Changing a nanobody against a bacterial nucleotidyl transferase domain protein

The target is a polymerase nucleotidyl transferase domain-containing protein from Betaproteobacteria, possibly a single domain of it: MSQMKCRVLFGPANIGDIINETRKAIQTITLVESRLSSVYGFGSAFRGEEFQDIDILAVLGKKTGSMIETYYALREVLVSATRMYGAPIHLTVLTEPEFESRPLKCMKELVPLWTNES

The binder starts as this nanobody, numbered sequentially rather than by an antibody scheme: QVQLQESGGGLVQAGGSLRLSCAVSGSIFSTYIMGWYRQAPGKQREFVASITTLGYTFYRDSVKGRFTISRDNAKNTVYLQMNSLKPEDTAVYYCNALEFPGPGSVEYYDYWGQGTQVTVSS

A model of the two together, with the target as the first chain:
């Protein structure tokens, strides 16, 4: 019998702290990454429900820069910021045109975390 | 196989300082996110500090301004400088290395040291 992966569930009591630490981490990276246009949370963690992971959607703007390098920098910053809660991060990255086409069902439930308003 | 070895723990009076080190062997140190965690008796392991491959640092609020994480990629070593130590900092401190296996992977691997005891007396 193969071992079933036992998912750890996290309660909604941690969501406020998770949101706060996520916003701090995003602000840290945006001082050096100009390509980022906006960042959202979605999924059960951001609906105030029990959750297994933290879902983040990042939207890249039109500025120059490597999408792959931006993905890795953002991922390691987000994982580092949320490690104290032990929940895995699932990061999705879209360009602005991809985001505007509304390709994901989760887009009706997005919680804004950061927007490039300078 | 990645191995992590902590050192630098010990007994220190409140207000004192210690510097923890964690030597990493068996892989490419510069690609790991490094961190320090601690666990007091009867409590869960808690995050203390981390440093990314790009040098970004994060701290538990209760240690900000007192603790400093740093890394030396040439020596494959991460450090935790602990100043203004308090009795509540008493714990076993664990080094952590975090690896992502490839592009697009949502999974990551943790590697842990054996821990080093820090005891702060009043």
């Amino acid at each position: 019998m193969s071992q079933m992966k036992c998912r750890v569930l996290f309660g909604p009591a941690n969501i406020g702290d998770i949101i706060n630490e996520t916003r701090k981490a995003i602000q840290t990276i945006t001082l050096v990454e100009s390509r980022l246009s906006s960042v959202y949370g979605f999924g059960s963690a951001f609906r105030g429900e029990e959750f297994q992971d933290i879902d983040i959607l990042a939207v890249l703007g039109k500025k120059t820069g490597s999408m792959i390098e931006t993905y890795y920098a953002l991922r390691e910053v987000l994982v580092s910021a949320t490690r104290m809660y032990g929940a895995p991060i699932h990061l999705t990255v879209l360009t602005e045109p991809e985001f505007e086409s509304r390709p994901l069902k989760c887009m009706k439930e997005l919680v804004p975390l950061w927007t490039n308003e300078s | 196989q990645v191995q992590l070895q902590e050192s630098g723990g010990g007994l220190v009076q409140a207000g004192g300082s210690l510097r923890l080190s964690c030597a990493v062997s068996g892989s490419i140190f510069s690609t790991y996110i490094m961190g320090w965690y601690r666990q007091a008796p009867g409590k869960q392991r808690e995050f203390v500090a981390s440093i990314t491959t790009l040098g970004y640092t994060f701290y538990r609020d209760s240690v900000k301004g007192r603790f400093t994480i740093s890394r030396d990629n040439a020596k494959n070593t991460v450090y935790l400088q602990m100043n203004s130590l308090k009795p509540e900092d008493t714990a076993v401190y664990y080094c952590n290395a975090l690896e992502f296996p490839g592009p697009g992977s949502v999974e990551y691997y943790d590697y842990w040291g054996q821990g080093t005891q820090v005891t702060v007396s009043s």

Every structure and every change in binding described here is a computer prediction, not a measurement.

With the starting nanobody as the reference, take I33Y with F100L. The binder's I33, in CDR1, rests against the target's E76, and its F100, in CDR3, lies on the target's R75 and V79. Does the pair help or hurt? It is predicted to hurt. The mutant has no reliable pose, so there are no new contacts to read. Tyrosine may crowd E76, or leucine may cover less than the ring did.

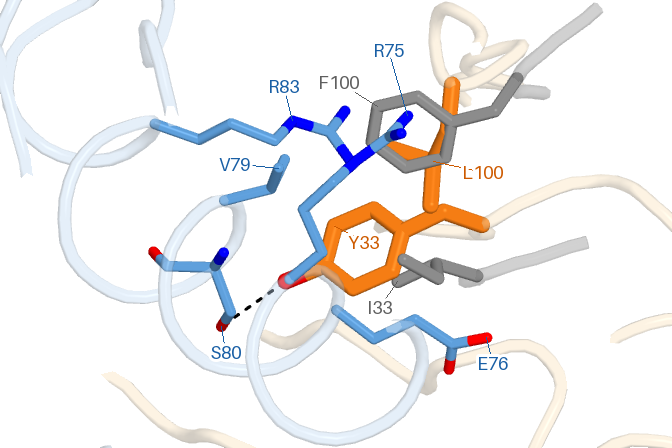
I33Y and F100L near the target's R75, E76 and V79, with old side chains in gray, new ones in orange and target residues in blue. In every panel, a dashed line is a polar contact in that particular model; the text counts only contacts that most of the models share.

Now pair I33D with T53S. Like I33, the binder's T53 in CDR2 leans on the target's E76, and it also hydrogen bonds to it through both backbone and side chain. What is the effect on predicted binding? Negative. Again the complex cannot be placed with confidence. Serine keeps threonine's hydroxyl, so suspicion falls more on the aspartate, which would set one negative charge beside another.

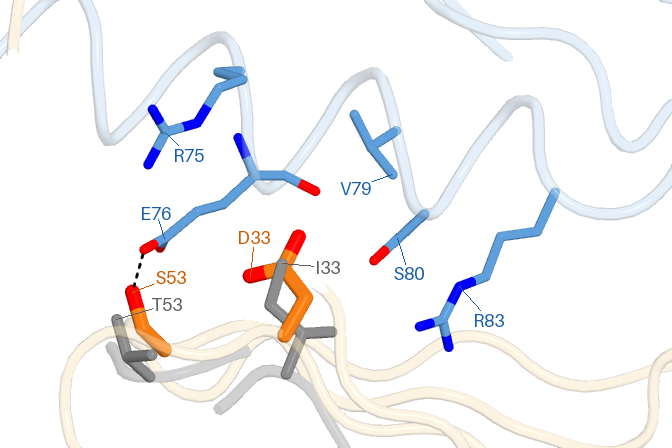
I33D and T53S, with the target's R75, E76, V79, S80 and R83.

True or false: I33E with F100Y, replacing the binder's contacts with the target's E76, R75 and V79, changes binding very little. False; predicted binding deteriorates, and the pose is uncertain. Glutamate could be repelled by E76 just as aspartate could, although the hydroxyl added at position 100 may also be at fault.

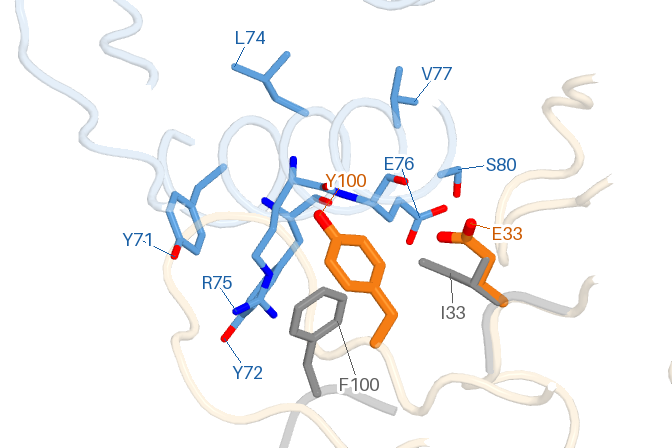
F100Y and I33E laid onto the reference's pose, with target residues including Y72, R75 and E76.

Consider I33V with G104F. I33 sits on the target's E76, while G104 in CDR3 only brushes the target's Y71 and Y72. How does complex formation respond? It is predicted to be favoured, and this mutant becomes the reference. V33 still meets E76, and F104 lies against the target's I68 and Y71, with a backbone hydrogen bond to Y71. The binder's framework residue Y37 also settles onto the target's R83 and M84, though its T52 loses a hydrogen bond to E76. Plausibly valine preserves a compact, uncharged contact while the new ring buries hydrophobic surface that glycine could not.

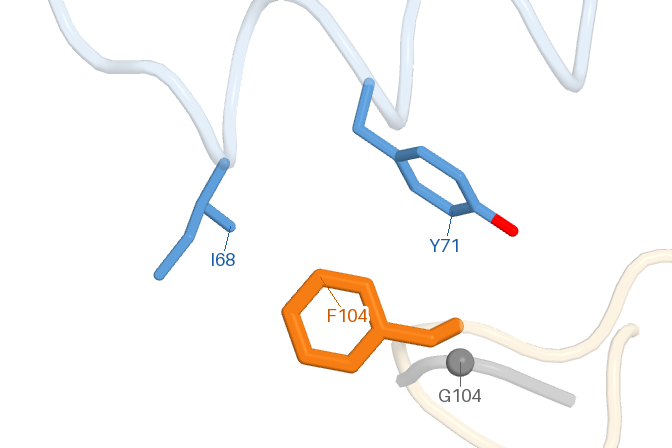
G104F beside the target's I68 and Y71.

The binder's Y56, in CDR2, covers the target's I29, V32 and A73, and its P103, in CDR3, rests on the target's Y72. Does Y56R with P103E help or hurt? It hurts badly in the prediction, leaving no dependable pose. Both changes put a charge against largely nonpolar surface, and removing proline may also loosen the loop.

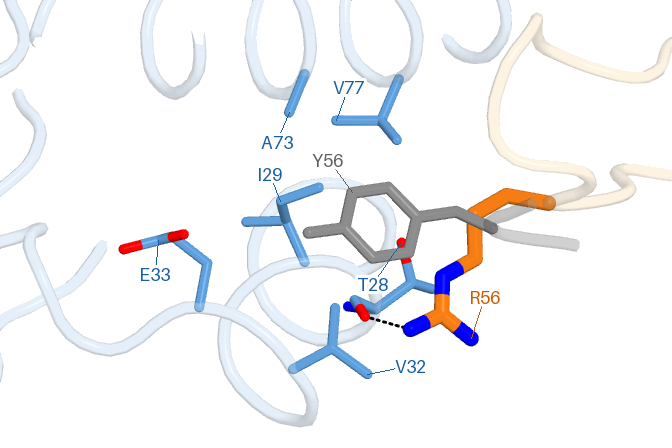
Y56R, with the target's T28, I29, V32, E33, A73 and V77.

Next comes F58L with S105T. F58 in CDR2 touches the target's A25, T28 and V77, and the backbone of S105 in CDR3 hydrogen bonds to the target's R75. What is the predicted effect on binding? Positive, so both changes enter the reference. L58 keeps the old contacts and adds the target's S80 and A81, T105 keeps the backbone bond, and the binder's Y108 now meets the target's R83. A branched side chain may fit between these helices better than a flat ring, though threonine could contribute by steadying CDR3.

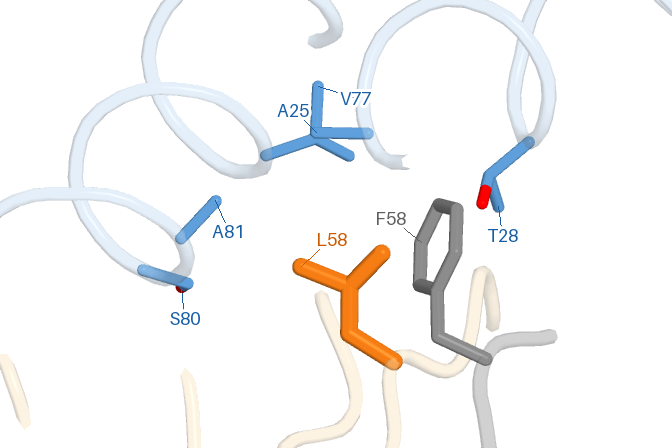
F58L among the target's A25, T28, V77, S80 and A81.

The binder's S50, in CDR2, hardly reaches the target's S80, while its F100 now spans the target's R75, E76 and V79. True or false: S50N with F100L makes little difference to binding. False; binding is predicted to weaken. Yet N50 packs against S80 and hydrogen bonds to it, and L100 keeps the ring's partners. The binder's N96 does lose a hydrogen bond to the target's R83, but the contacts explain this result poorly. A new hydrogen bond does not guarantee a gain.

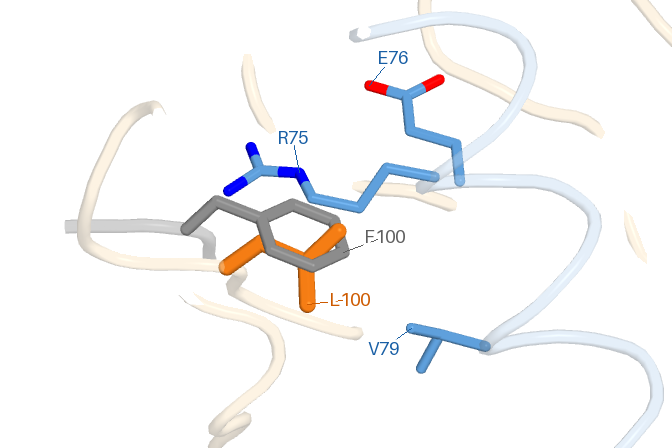
F100L with the target's R75, E76 and V79.

Try S50K with P103A. Both old residues make only glancing contact, S50 with the target's S80 and P103 with its Y72 and R75. What should we expect for complex formation? It is predicted to be strongly disfavoured, with no trustworthy pose. Lysine may be too long and too charged for a tight space, or proline may matter for the shape of CDR3 even when it touches little.

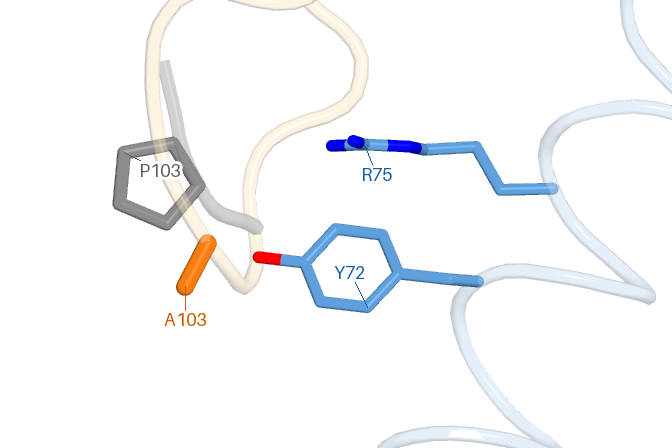
P103A near the target's Y72 and R75.

Does T53S with Y56S help or hurt? The binder's T53 is bonded to and packed against the target's E76, and its Y56 covers the target's T28, I29, V32 and A73. The prediction is that it hurts. S53 keeps the hydrogen bonds but loses the packing, and S56 merely grazes the target's T28 and V77. The binder's Y108 also leaves R83. Both changes strip away nonpolar bulk, which probably accounts for the loss.

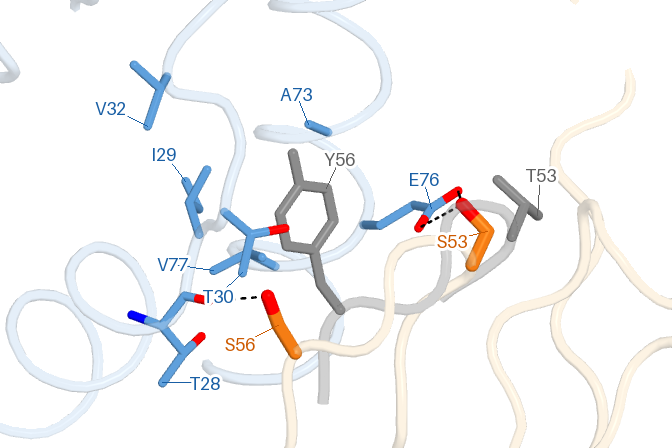
Y56S and T53S, with target residues including T28, I29, V32, A73 and E76.

Now take L58Y with F100V. The binder's L58 nestles among the target's A25, T28, V77, S80 and A81, and its F100 lies across R75, E76 and V79. What is the effect on modelled binding? Negative, and by a wide margin. No convincing pose emerges. Tyrosine may be too large and polar for the hollow that leucine fills, and valine may be too short to replace the ring.

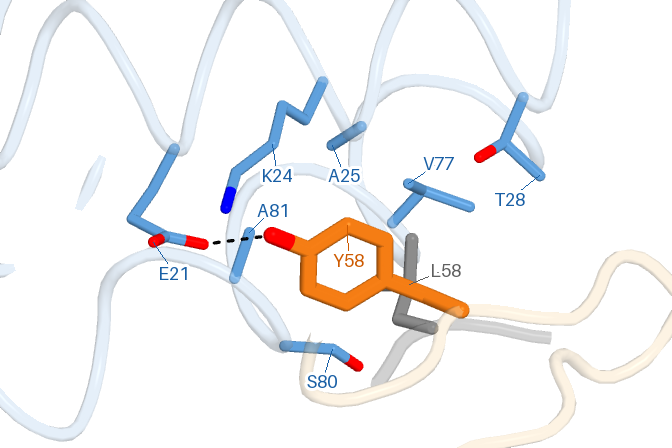
L58Y, with target residues including A25, T28, V77, S80 and A81.

The binder's L54, in CDR2, scarcely meets the target's E76, and its V106, in CDR3, rests on the target's R75 and I89. True or false: L54R with V106T leaves binding much as it was. False; predicted binding improves, and this is the new reference. T106 keeps valine's contacts, adds the target's V79 and hydrogen bonds to the backbone of I89. Threonine has nearly valine's shape, with a hydroxyl that suits an exposed strand backbone. R54 only skims the target's E69 and E76, but its positive charge may suit those acidic neighbours.

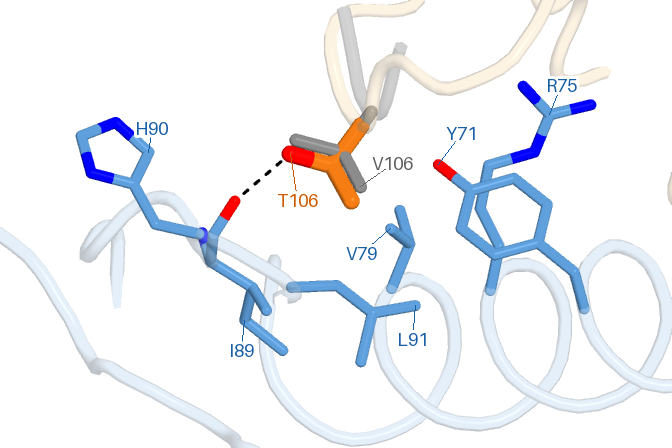
V106T, with target residues including R75, V79 and I89.

Consider F100Q with F104L. F100 covers the target's R75, E76 and V79, while F104 lies on its I68 and Y71, with a backbone bond to Y71. How will complex formation fare? It is predicted to be heavily disfavoured. Q100 holds on to E76 alone, L104 makes no lasting contact, and the binder's N96 and L98 both let go of the target's R83. Losing the two rings seems to unseat much of CDR3, though their shares cannot be separated.

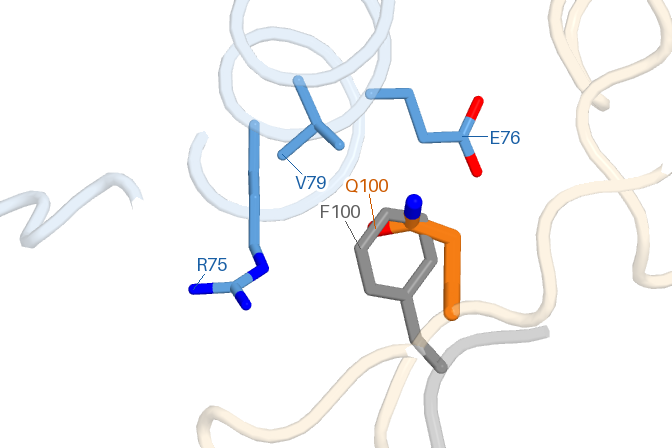
F100Q beside the target's R75, E76 and V79.

The binder's L58 fills the hollow around the target's A25, V77 and A81, and its Y108, in CDR3, lies on the target's V79 and R83. Does L58Q with Y108I help or hurt? It is predicted to hurt a great deal. Q58 hydrogen bonds to the backbone of V77 but packs only against that residue and A25. I108 keeps V79 and loses R83, and the binder's Y56 shifts from T28 and A73 to V77. One polar bond is probably poor payment for so much lost packing.

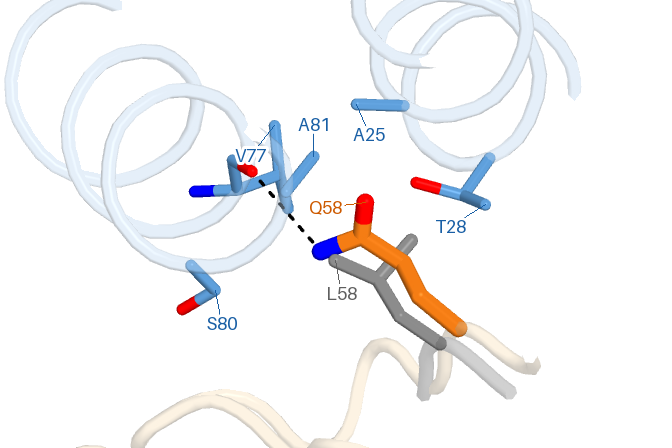
L58Q, with the target's A25, T28, V77, S80 and A81.

Next is P101L with Y109E, at two CDR3 positions that have no stable contact with the target. What happens to predicted binding? The effect is positive, and the reference takes both changes. Neither new residue holds a contact either, and the binder's F104 even loses its backbone bond to the target's Y71. The contacts do not explain the gain, which might come from a change in the loop's preferred shape.

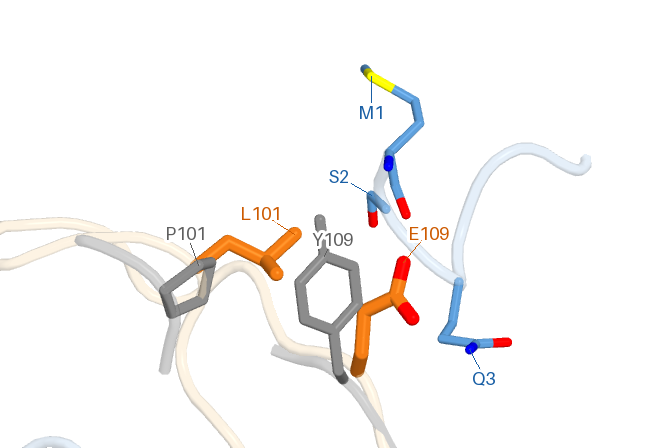
Y109E and P101L, with the target's M1, S2 and Q3.

The binder's E109 has no steady partner, while its neighbour D110 forms a salt bridge with the target's R83. True or false: E109F with D110E hardly alters binding. False; computed binding declines. F109 finds no partner and E110 keeps the bridge, but R83 now packs against the binder's Y37 and no longer against its Y108. The longer acid may displace R83, or position 109 may prefer a charge to a ring; the contacts leave this open.

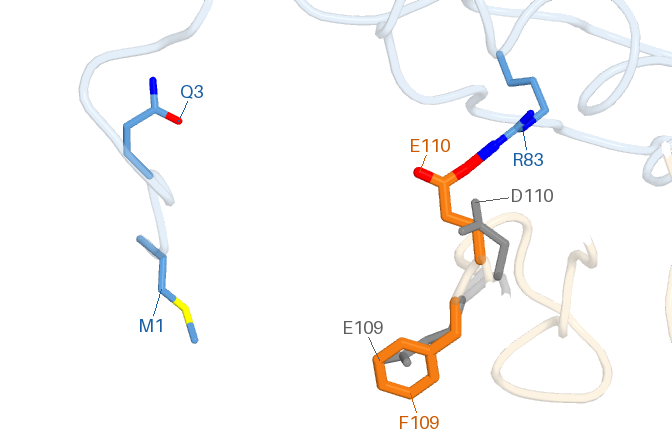
D110E and E109F, with the target's M1, Q3 and R83.

Take T53I with Y108R. T53 grips the target's E76 through backbone and side chain, and Y108 rests on the target's V79 and R83. What is the outlook for complex formation? It is predicted to be disfavoured. I53 keeps the packing and the backbone bond but has no hydroxyl to offer E76. R108 keeps V79 and leaves R83, perhaps through repulsion between the two arginines. The binder's R54 also loses a salt bridge that it has formed with the target's E33.

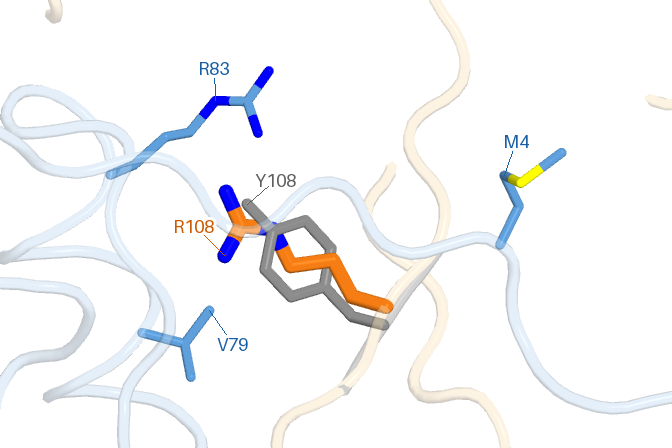
Y108R, with the target's M4, V79 and R83.

The best design overall carries I33V, L54R, F58L, P101L, G104F, S105T, V106T and Y109E. It has a confidently modelled interface and is predicted to bind far better than the starting nanobody: QVQLQESGGGLVQAGGSLRLSCAVSGSIFSTYVMGWYRQAPGKQREFVASITTRGYTLYRDSVKGRFTISRDNAKNTVYLQMNSLKPEDTAVYYCNALEFLGPFTTEYEDYWGQGTQVTVSS

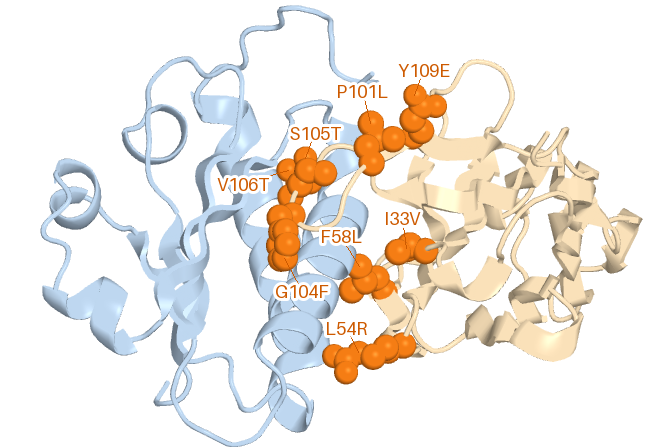
The whole final complex, with the target in pale blue, the binder in pale orange and the changed side chains as orange spheres.

So what does this target want? Since the changes come in pairs, each preference is an inference. Around the target's E76, the predictions favour a compact nonpolar residue at binder position 33 and a threonine at 53, which both packs and hydrogen bonds. They favour tyrosine at 56 over the target's I29, V32 and A73, and leucine at 58 among A25, V77 and A81. Arginine at 54 suits the acidic rim, where it ends up bridging the target's E33 and E69.

In CDR3, the predictions favour phenylalanine at 100 across the target's R75, E76 and V79, proline at 103, phenylalanine at 104 against Y71, and threonine at 106 to reach the backbone of I89. The target's R83 is best left with the binder's Y37, N96, L98, Y108 and D110 around it. The predictions argue against acids or a bulky ring at 33, longer side chains at 50, charges on the nonpolar patches, and giving up close packing to gain a hydrogen bond.